Tuning a minibinder against a Streptomyces HicB antitoxin

The starting design is a 90-residue minibinder, modelled with its second and third helices against the target, a type II toxin-antitoxin system HicB family antitoxin from Streptomyces (possibly just one domain of it).

Target: MPGHEEHHTRTVSLTVVYSADEDGFNALEPVTGTTSWGKTLAEAKEMISEALELYFQEVTDDELTRALSAVTGAVSVAVSAA

Starting design: MNENIKDFLDGVARVLERLSGEYLTKEEIRDFKREAIKAQRELAEENPEVKEIAAEQFAKIIKFMGQQLDEEGKVEVKDVYDFILYLAQQ

Folding the sequences together gives this model.
């Protein structure tokens, strides 16, 4: 029997923004708005991964499609320093 | 405070009211996060203008829980509940 249709998971690749606070690291995934926190960067990565897995357990097909179609990127801007 | 944010926080706190133990186990923490994430998603879908504020409030709860974890990865239900209600009264 063909194996590719029988038992597959989908992988969703999302961009996470990490920012340090005084006690650890915040994590934000801007497409879904999912957030988490960890005492170390490695922990924050683990926590946001778990939160995103939980997010996608409850989404509709339309919500999943919107998340899969989102595009993120970087842009360079010049800023003035006083 | 926005009425929808307060209702969100009160609803998230209510998830904890059905628990009978003194501490959130690892499984209960996971279940709580699932329910809170679902509530946050639903709030943001119906009220896009508060999406960022809701995410900030949830982030505060998650940070509080992470700071309060004991060596076994558990946290007192009362401490989390009281913190959420504190946020809802701001």
């Amino acid at each position: 029997m063909p194996g590719h249709e029988e038992h597959h998971t989908r992988t969703v690749s999302l961009t996470v923004v990490y920012s340090a606070d005084e006690d650890g690291f915040n994590a934000l995934e801007p497409v879904t708005g999912t957030t988490s926190w960890g005492k170390t960067l490695a922990e924050a990565k683990e926590m946001i991964s778990e939160a995103l897995e939980l997010y996608f357990q409850e989404v509709t097909d339309d919500e999943l499609t919107r998340a899969l179609s989102a595009v993120t990127g970087a842009v360079s801007v010049a800023v003035s320093a006083a | 405070m926005n009425e929808n944010i307060k209702d969100f926080l009160d609803g998230v706190a209510r998830v904890l009211e059905r628990l009978s133990g003194e501490y959130l186990t690892k499984e209960e923490i996971r279940d709580f996060k699932r329910e809170a994430i679902k509530a946050q998603r639903e709030l943001a879908e119906e009220n896009p203008e508060v999406k960022e504020i809701a995410a900030e409030q949830f982030a505060k709860i998650i940070k509080f829980m992470g700071q309060q974890l004991d060596e076994e990865g558990k946290v007192e239900v009362k401490d989390v509940y009281d913190f959420i209600l504190y946020l809802a009264q701001q």

Binder helix 2 lies along the target's helical surface, with Ile37 against the target's Ala51, Leu54 and Tyr55. Binder helix 3 runs past the target's strand residues Thr35, Ser36 and Trp37 to the loop carrying Asp21 and Asp23.

Every structure and outcome here comes from a computer model's assessment of the interface, and none is measured. Each round mutates the incumbent, the best design so far, and is judged against it.

Round 1. Problem: Binder Gly66, in helix 3, only grazes the target's Trp37. Is p.Gly66Tyr a predicted upgrade for binding? Solution: No, it's a downgrade, and the model cannot place the binder reliably. There may be too little room here for an aromatic ring.

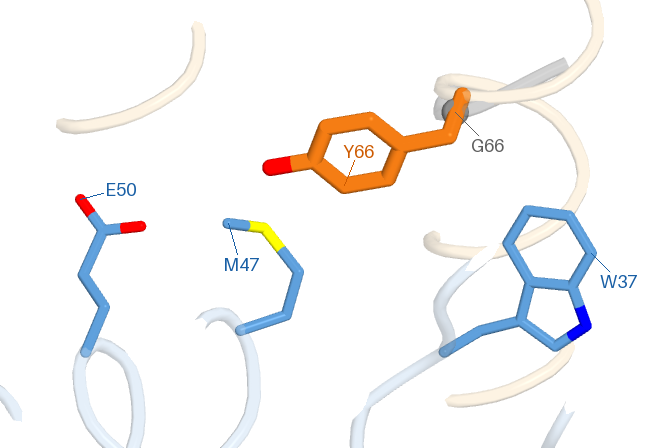
The p.Gly66Tyr site with target Trp37, Met47 and Glu50; close-ups show the old side chain in gray, the new in orange and target residues in blue. Throughout, dashed lines are the polar contacts of just the one model drawn; the text follows the consensus of the predictions, so the two can differ.

Round 2. Problem: Binder Arg30, in helix 2, rests against the target's Leu54. Compared with the incumbent, does p.Arg30Asn improve predicted binding? Solution: No, it declines sharply, leaving no dependable pose. Asparagine probably lacks the reach to cover Leu54, and it removes a positive charge facing an acidic surface.

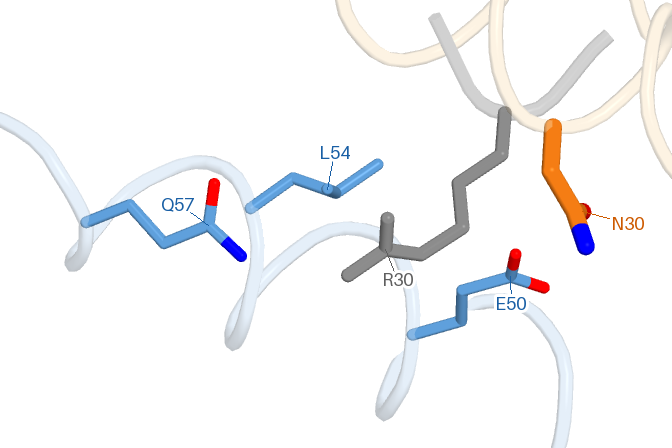
The p.Arg30Asn site with target Glu50, Leu54 and Gln57.

Round 3. Problem: In binder helix 2, Arg34 touches target Leu54 and hydrogen-bonds to Gln57, while Arg41 meets target Tyr55, Glu58 and Val59 and pairs with Glu63. In helix 3, Lys63 pairs with target Asp21 and Asp23 beside Trp37. Is predicted binding preserved, improved or reduced following p.Arg34Phe, p.Arg41Ala and p.Lys63Gln? Solution: Greatly reduced, with the placement uncertain. Stripping so much positive charge is a plausible cause, though no single mutation can be blamed.

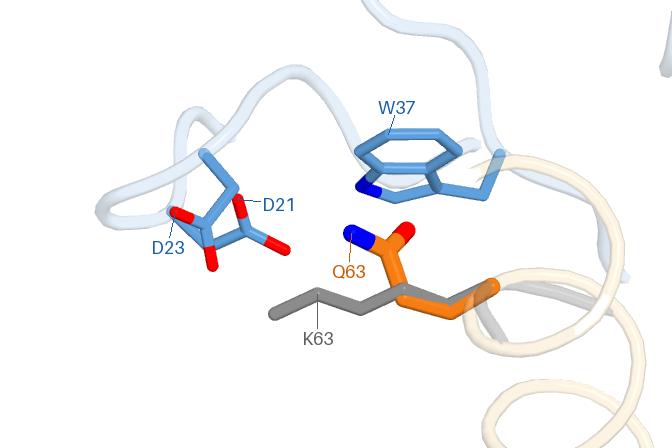
The p.Lys63Gln variant laid onto the earlier pose, with target Asp21, Asp23 and Trp37.

Round 4. Problem: Binder Glu28, in helix 2, has no lasting target contact, Arg41 pairs with target Glu63, and Lys51, in helix 3, skims target Pro30 through Gly33. What is the predicted effect of p.Glu28Gln, p.Arg41Lys and p.Lys51Gln on binding? Solution: Neutral. Lys41 keeps the salt bridge and hydrogen-bonds to the backbone of target Tyr55 and Glu58, so it seems a fair substitute. Gln28 stays uninvolved, Gln51 just brushes target Thr32, and the incumbent stands.

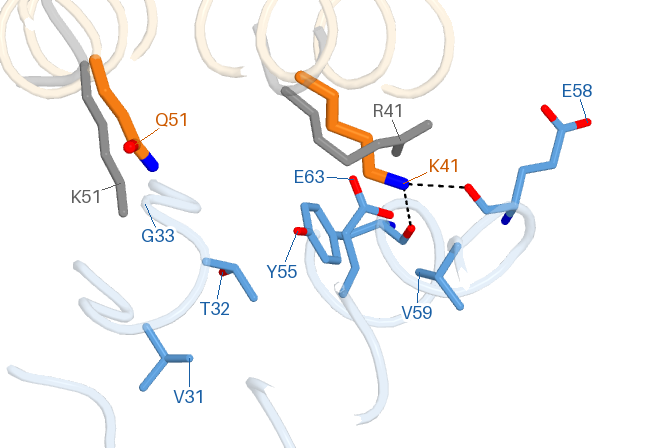
The p.Arg41Lys and p.Lys51Gln sites with target residues including Thr32, Tyr55, Glu58 and Glu63.

Round 5. Problem: Binder Arg34 lies against target Leu54 and hydrogen-bonds to Gln57. Going by predicted binding, is p.Arg34Asn one to keep or toss? Solution: Toss; it worsens greatly, and no clear pose emerges. Asparagine can form hydrogen bonds, but is probably too short to serve both partners as arginine does.

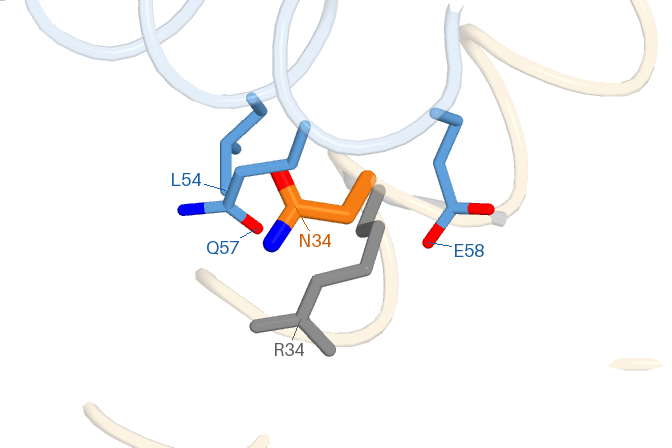
The p.Arg34Asn variant laid onto the earlier pose, with target Leu54, Gln57 and Glu58.

Round 6. Problem: Binder Arg41 pairs with target Glu63. In helix 3, Glu52 has no regular partner and Ile62 touches target Ser36. Are p.Arg41Lys, p.Glu52Asp and p.Ile62Val together a predicted upgrade? Solution: Yes, and all three enter the new incumbent. Lys41 bonds as in round 4, Asp52 stays uninvolved, and Val62 still meets Ser36. The contacts do not reveal the source of the gain, especially as Lys41 also appeared in a neutral combination.

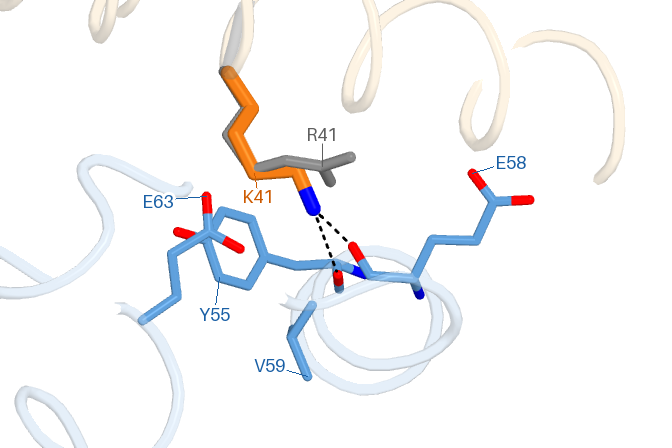
The p.Arg41Lys site with target Tyr55, Glu58, Val59 and Glu63.

Round 7. Problem: Binder Lys41 pairs with target Glu63 and hydrogen-bonds to the backbone of Tyr55 and Glu58. Does p.Lys41Leu improve modelled binding over the incumbent? Solution: No, it declines. Leucine nestles against target Tyr55, Glu58 and Val59, but its side chain can make neither kind of polar bond. Binder Arg34 and Lys38 gain contact with Glu58, while Ile37 leaves target Ala51, and Gln40 and Ala55 lose hydrogen bonds to target Gly33 and Thr35. The lysine's charged tip may help seat the wider interface.

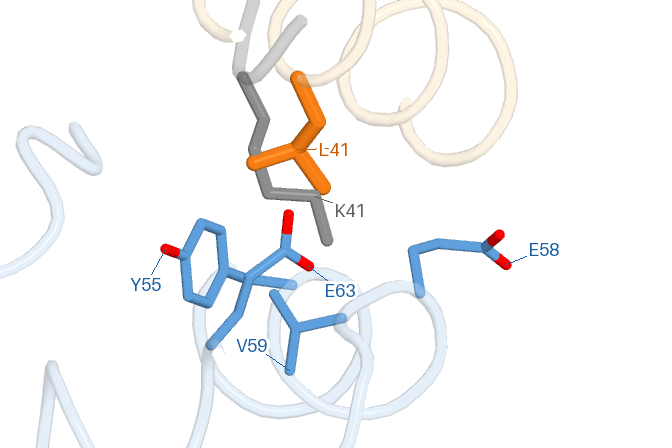
The p.Lys41Leu site with target Tyr55, Glu58, Val59 and Glu63.

Round 8. Problem: Binder Lys33, in helix 2, forms a salt bridge with target Glu50. Is predicted binding preserved, improved or reduced following p.Lys33Phe? Solution: Heavily reduced, and the model finds no trustworthy arrangement. A bulky, uncharged ring probably leaves Glu50 short of a partner.

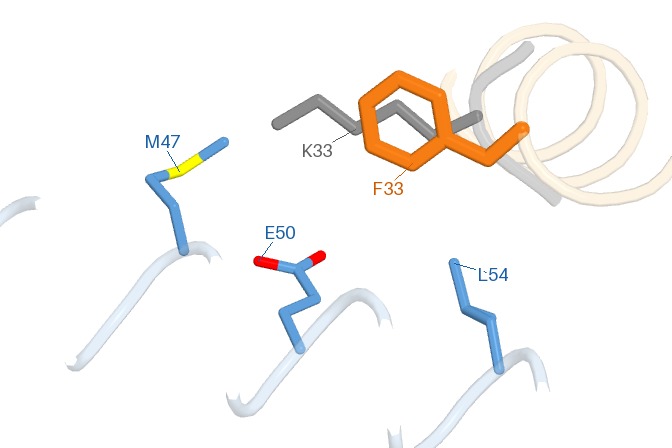
The p.Lys33Phe site with target Met47, Glu50 and Leu54.

Round 9. Problem: In the incumbent, binder Arg30 both touches target Leu54 and pairs with Glu50. What is the predicted effect of p.Arg30Met on binding? Solution: Strongly negative, with the pose in doubt. Methionine offers the length and nonpolar surface that asparagine lacks in round 2, yet also fares badly. Both are uncharged, which suggests that arginine's charge matters here.

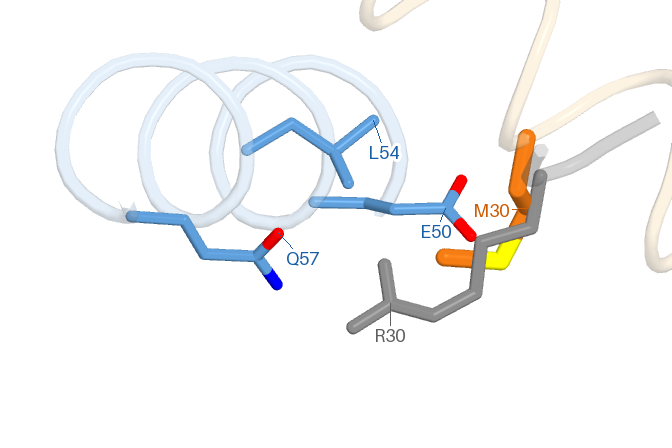
The p.Arg30Met site with target Glu50, Leu54 and Gln57.

Round 10. Problem: Binder Lys41 pairs with target Glu63, binder Glu45 in helix 2 sits near that same negative charge, and Gly66 lightly touches target Trp37. On predicted binding, keep or toss p.Lys41Arg, p.Glu45Lys and p.Gly66Tyr? Solution: Toss; it worsens greatly, with no reliable placement. Lys45 might ease the repulsion, and Arg41 suits the starting design, but Tyr66 is unfavorable alone in round 1. That makes the tyrosine a suspect, though this round cannot separate the three.

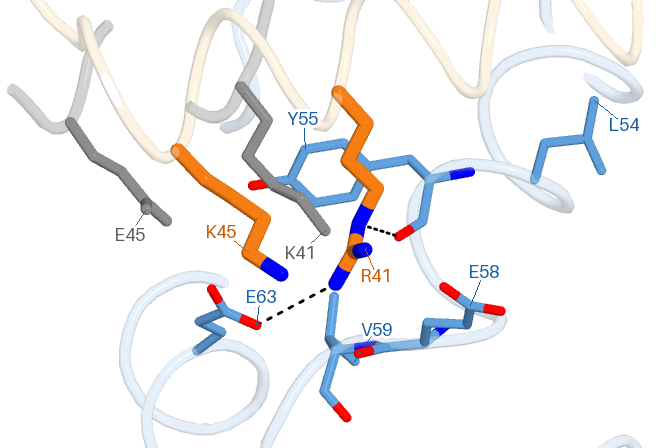
The p.Lys41Arg and p.Glu45Lys sites with target residues including Tyr55, Glu58 and Glu63.

Round 11. Problem: Binder Gln67, in helix 3, hydrogen-bonds to target Asp23 and leans on Trp37. Is p.Gln67Met a predicted upgrade? Solution: Yes, and it joins the incumbent. Met67 gives up the hydrogen bond but lies against both residues. Its flexible, nonpolar chain probably suits the tryptophan ring well enough to repay that loss.

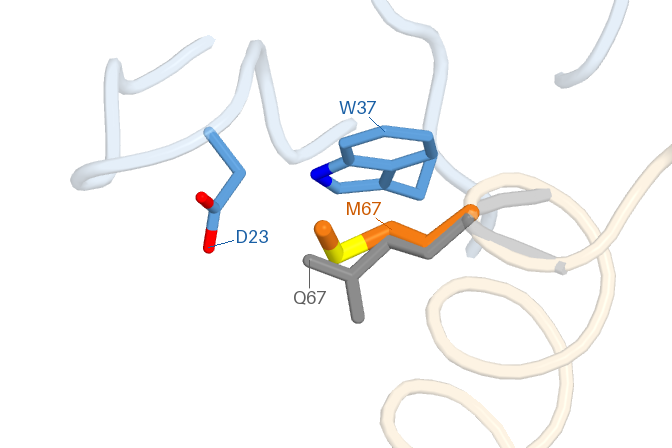
The p.Gln67Met site with target Asp23 and Trp37.

Round 12. Problem: Binder Arg30 and Lys33 pair with target Glu50, and Lys41 with target Glu63. Do p.Arg30Ile, p.Lys33Glu and p.Lys41Asp improve computed binding over the incumbent? Solution: No, it declines steeply, and the pose is unresolved. One positive charge disappears and two turn negative opposite target glutamates. Repulsion is likely, although each mutation's share is unknown.

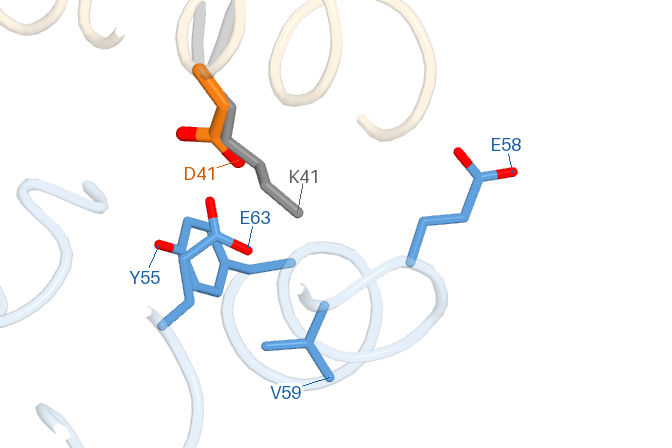
The p.Lys41Asp variant laid onto the earlier pose, with target Tyr55, Glu58, Val59 and Glu63.

Round 13. Problem: Along binder helix 2, Lys38 now pairs with target Glu58, Lys41 pairs with Glu63, and Glu45 remains near Glu63. Is predicted binding preserved, improved or reduced following p.Lys38Ile, p.Lys41Asn and p.Glu45Tyr? Solution: Greatly reduced, without a credible pose. Any relief from removing Glu45 seems outweighed by losing the lysines' salt bridges, but the tyrosine's bulk could also contribute.

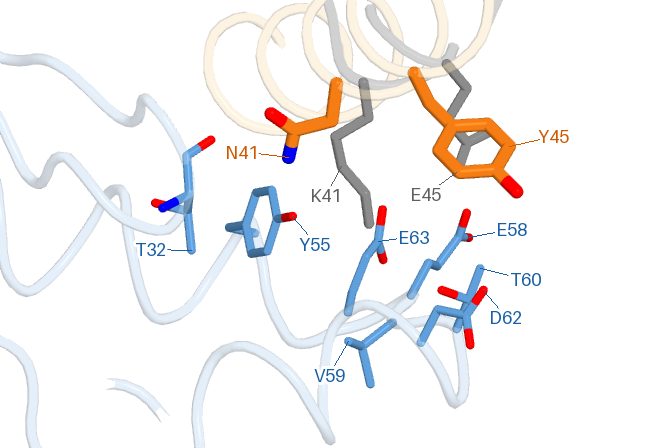
The p.Lys41Asn and p.Glu45Tyr variant laid onto the earlier pose, with target residues including Glu58, Asp62 and Glu63.

Round 14. Problem: Binder Ala59, in helix 3, touches target Thr35. What is the predicted effect of p.Ala59Leu on binding? Solution: Strongly positive, so the mutation is carried forward. Leu59 spreads across the target's strand residues Asn26, Thr35 and Ser36, and makes a backbone hydrogen bond to Thr35. It probably fills space that alanine leaves empty, letting the helix settle against the strands.

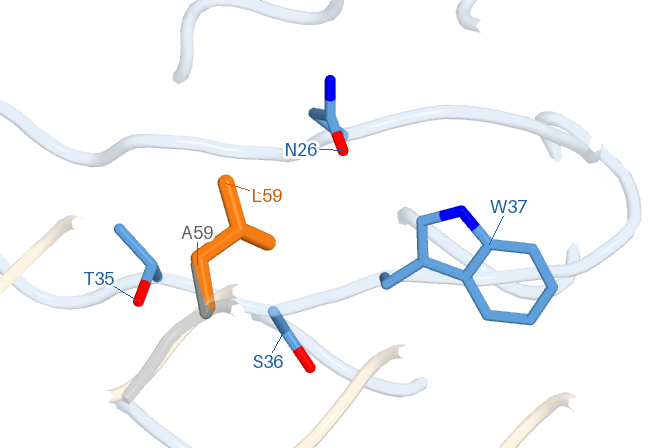
The p.Ala59Leu site with target Asn26, Thr35, Ser36 and Trp37.

Round 15. Problem: Binder Phe58, in helix 3, makes only glancing contact with target Thr35. Keep or toss p.Phe58Tyr? Solution: Either; predicted binding is about the same, so the incumbent retains phenylalanine. Tyr58 sits more fully against Thr35, but its hydroxyl finds no hydrogen bond to the target, which may explain the lack of gain.

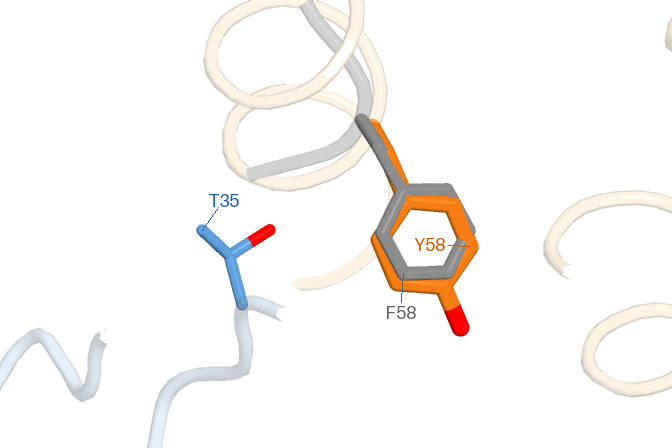
The p.Phe58Tyr site with target Thr35.

Round 16. Problem: Binder Asp70 lies in a loop and has no persistent target contact. Is p.Asp70His a predicted upgrade? Solution: No, it's a large downgrade. His70 makes no lasting contact either, yet the binder shifts, losing the hydrogen bonds from Lys41 to target Tyr55 and from Leu59 to target Thr35. Local contacts do not explain this; perhaps the aspartate helps shape the binder's own loop.

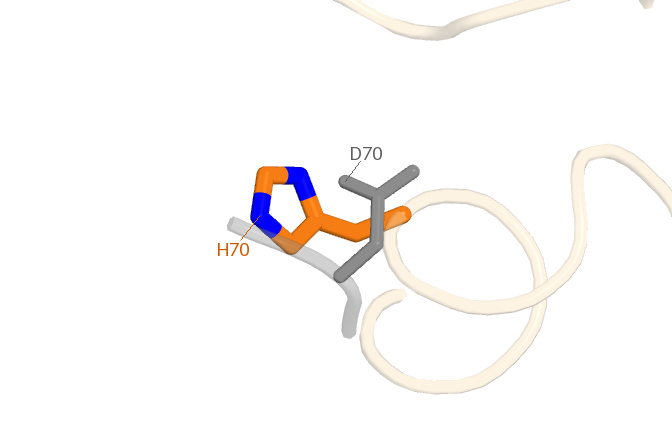
The p.Asp70His site, with the old binder laid onto the new pose and no target residue near enough to draw.

Round 17. Problem: Binder Ile5, in helix 1, has no consistent contact with the target. Does p.Ile5Val improve predicted binding over the incumbent? Solution: No, it is on a par, and isoleucine stays. Val5 is also clear of the interface, where so small a trim probably matters little.

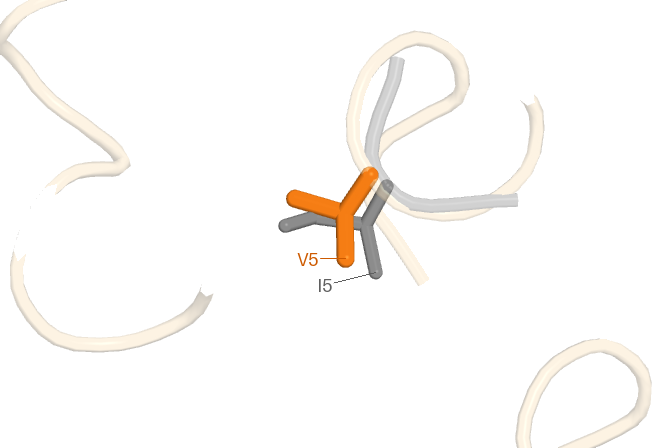
The p.Ile5Val site, with no target residue near enough to draw.

The best design overall comes from round 14 and carries p.Arg41Lys, p.Glu52Asp, p.Ala59Leu, p.Ile62Val and p.Gln67Met. Its interface is modelled with confidence, and its predicted binding is far better than that of the start.

Final design: MNENIKDFLDGVARVLERLSGEYLTKEEIRDFKREAIKAQKELAEENPEVKDIAAEQFLKIVKFMGMQLDEEGKVEVKDVYDFILYLAQQ

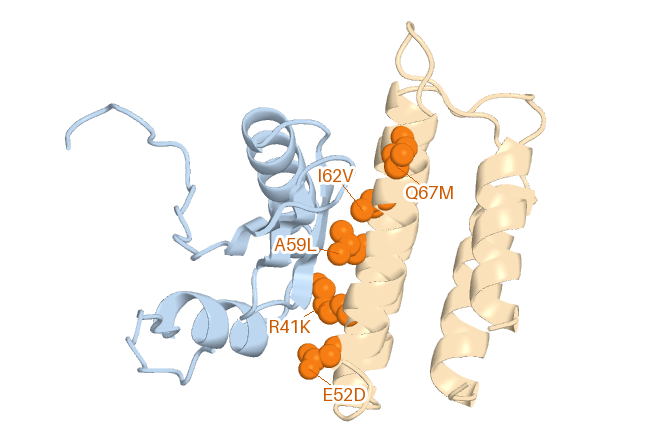
The final complex, with the target pale blue, the binder pale orange and the side chains that differ from the start as orange spheres.

Along binder helix 2, the predictions favor long, positively charged side chains facing the target's acidic and polar residues: Arg30 and Lys33 for Glu50, Arg34 for Gln57 and neighboring Leu54, and lysine or arginine at 41 for Glu63 and the nearby backbone. Single mutations support each of these. Binder Ile37, on the target's Ala51, Leu54 and Tyr55, and Gln40, bonded to target Gly33, are never varied. Binder Lys38, paired with target Glu58, and Lys63, paired with Asp21 and Asp23, change only in combinations.

Along helix 3, the predictions favor well-fitted nonpolar side chains, above all leucine at 59 across the target's strands, and methionine at 67 against its Trp37. Valine is accommodated at 62, as is either phenylalanine or tyrosine at 58. They disfavor removing or reversing the positive charges of helix 2, putting tyrosine in place of Gly66, and swapping Asp70 for histidine, even though that residue sits away from the interface.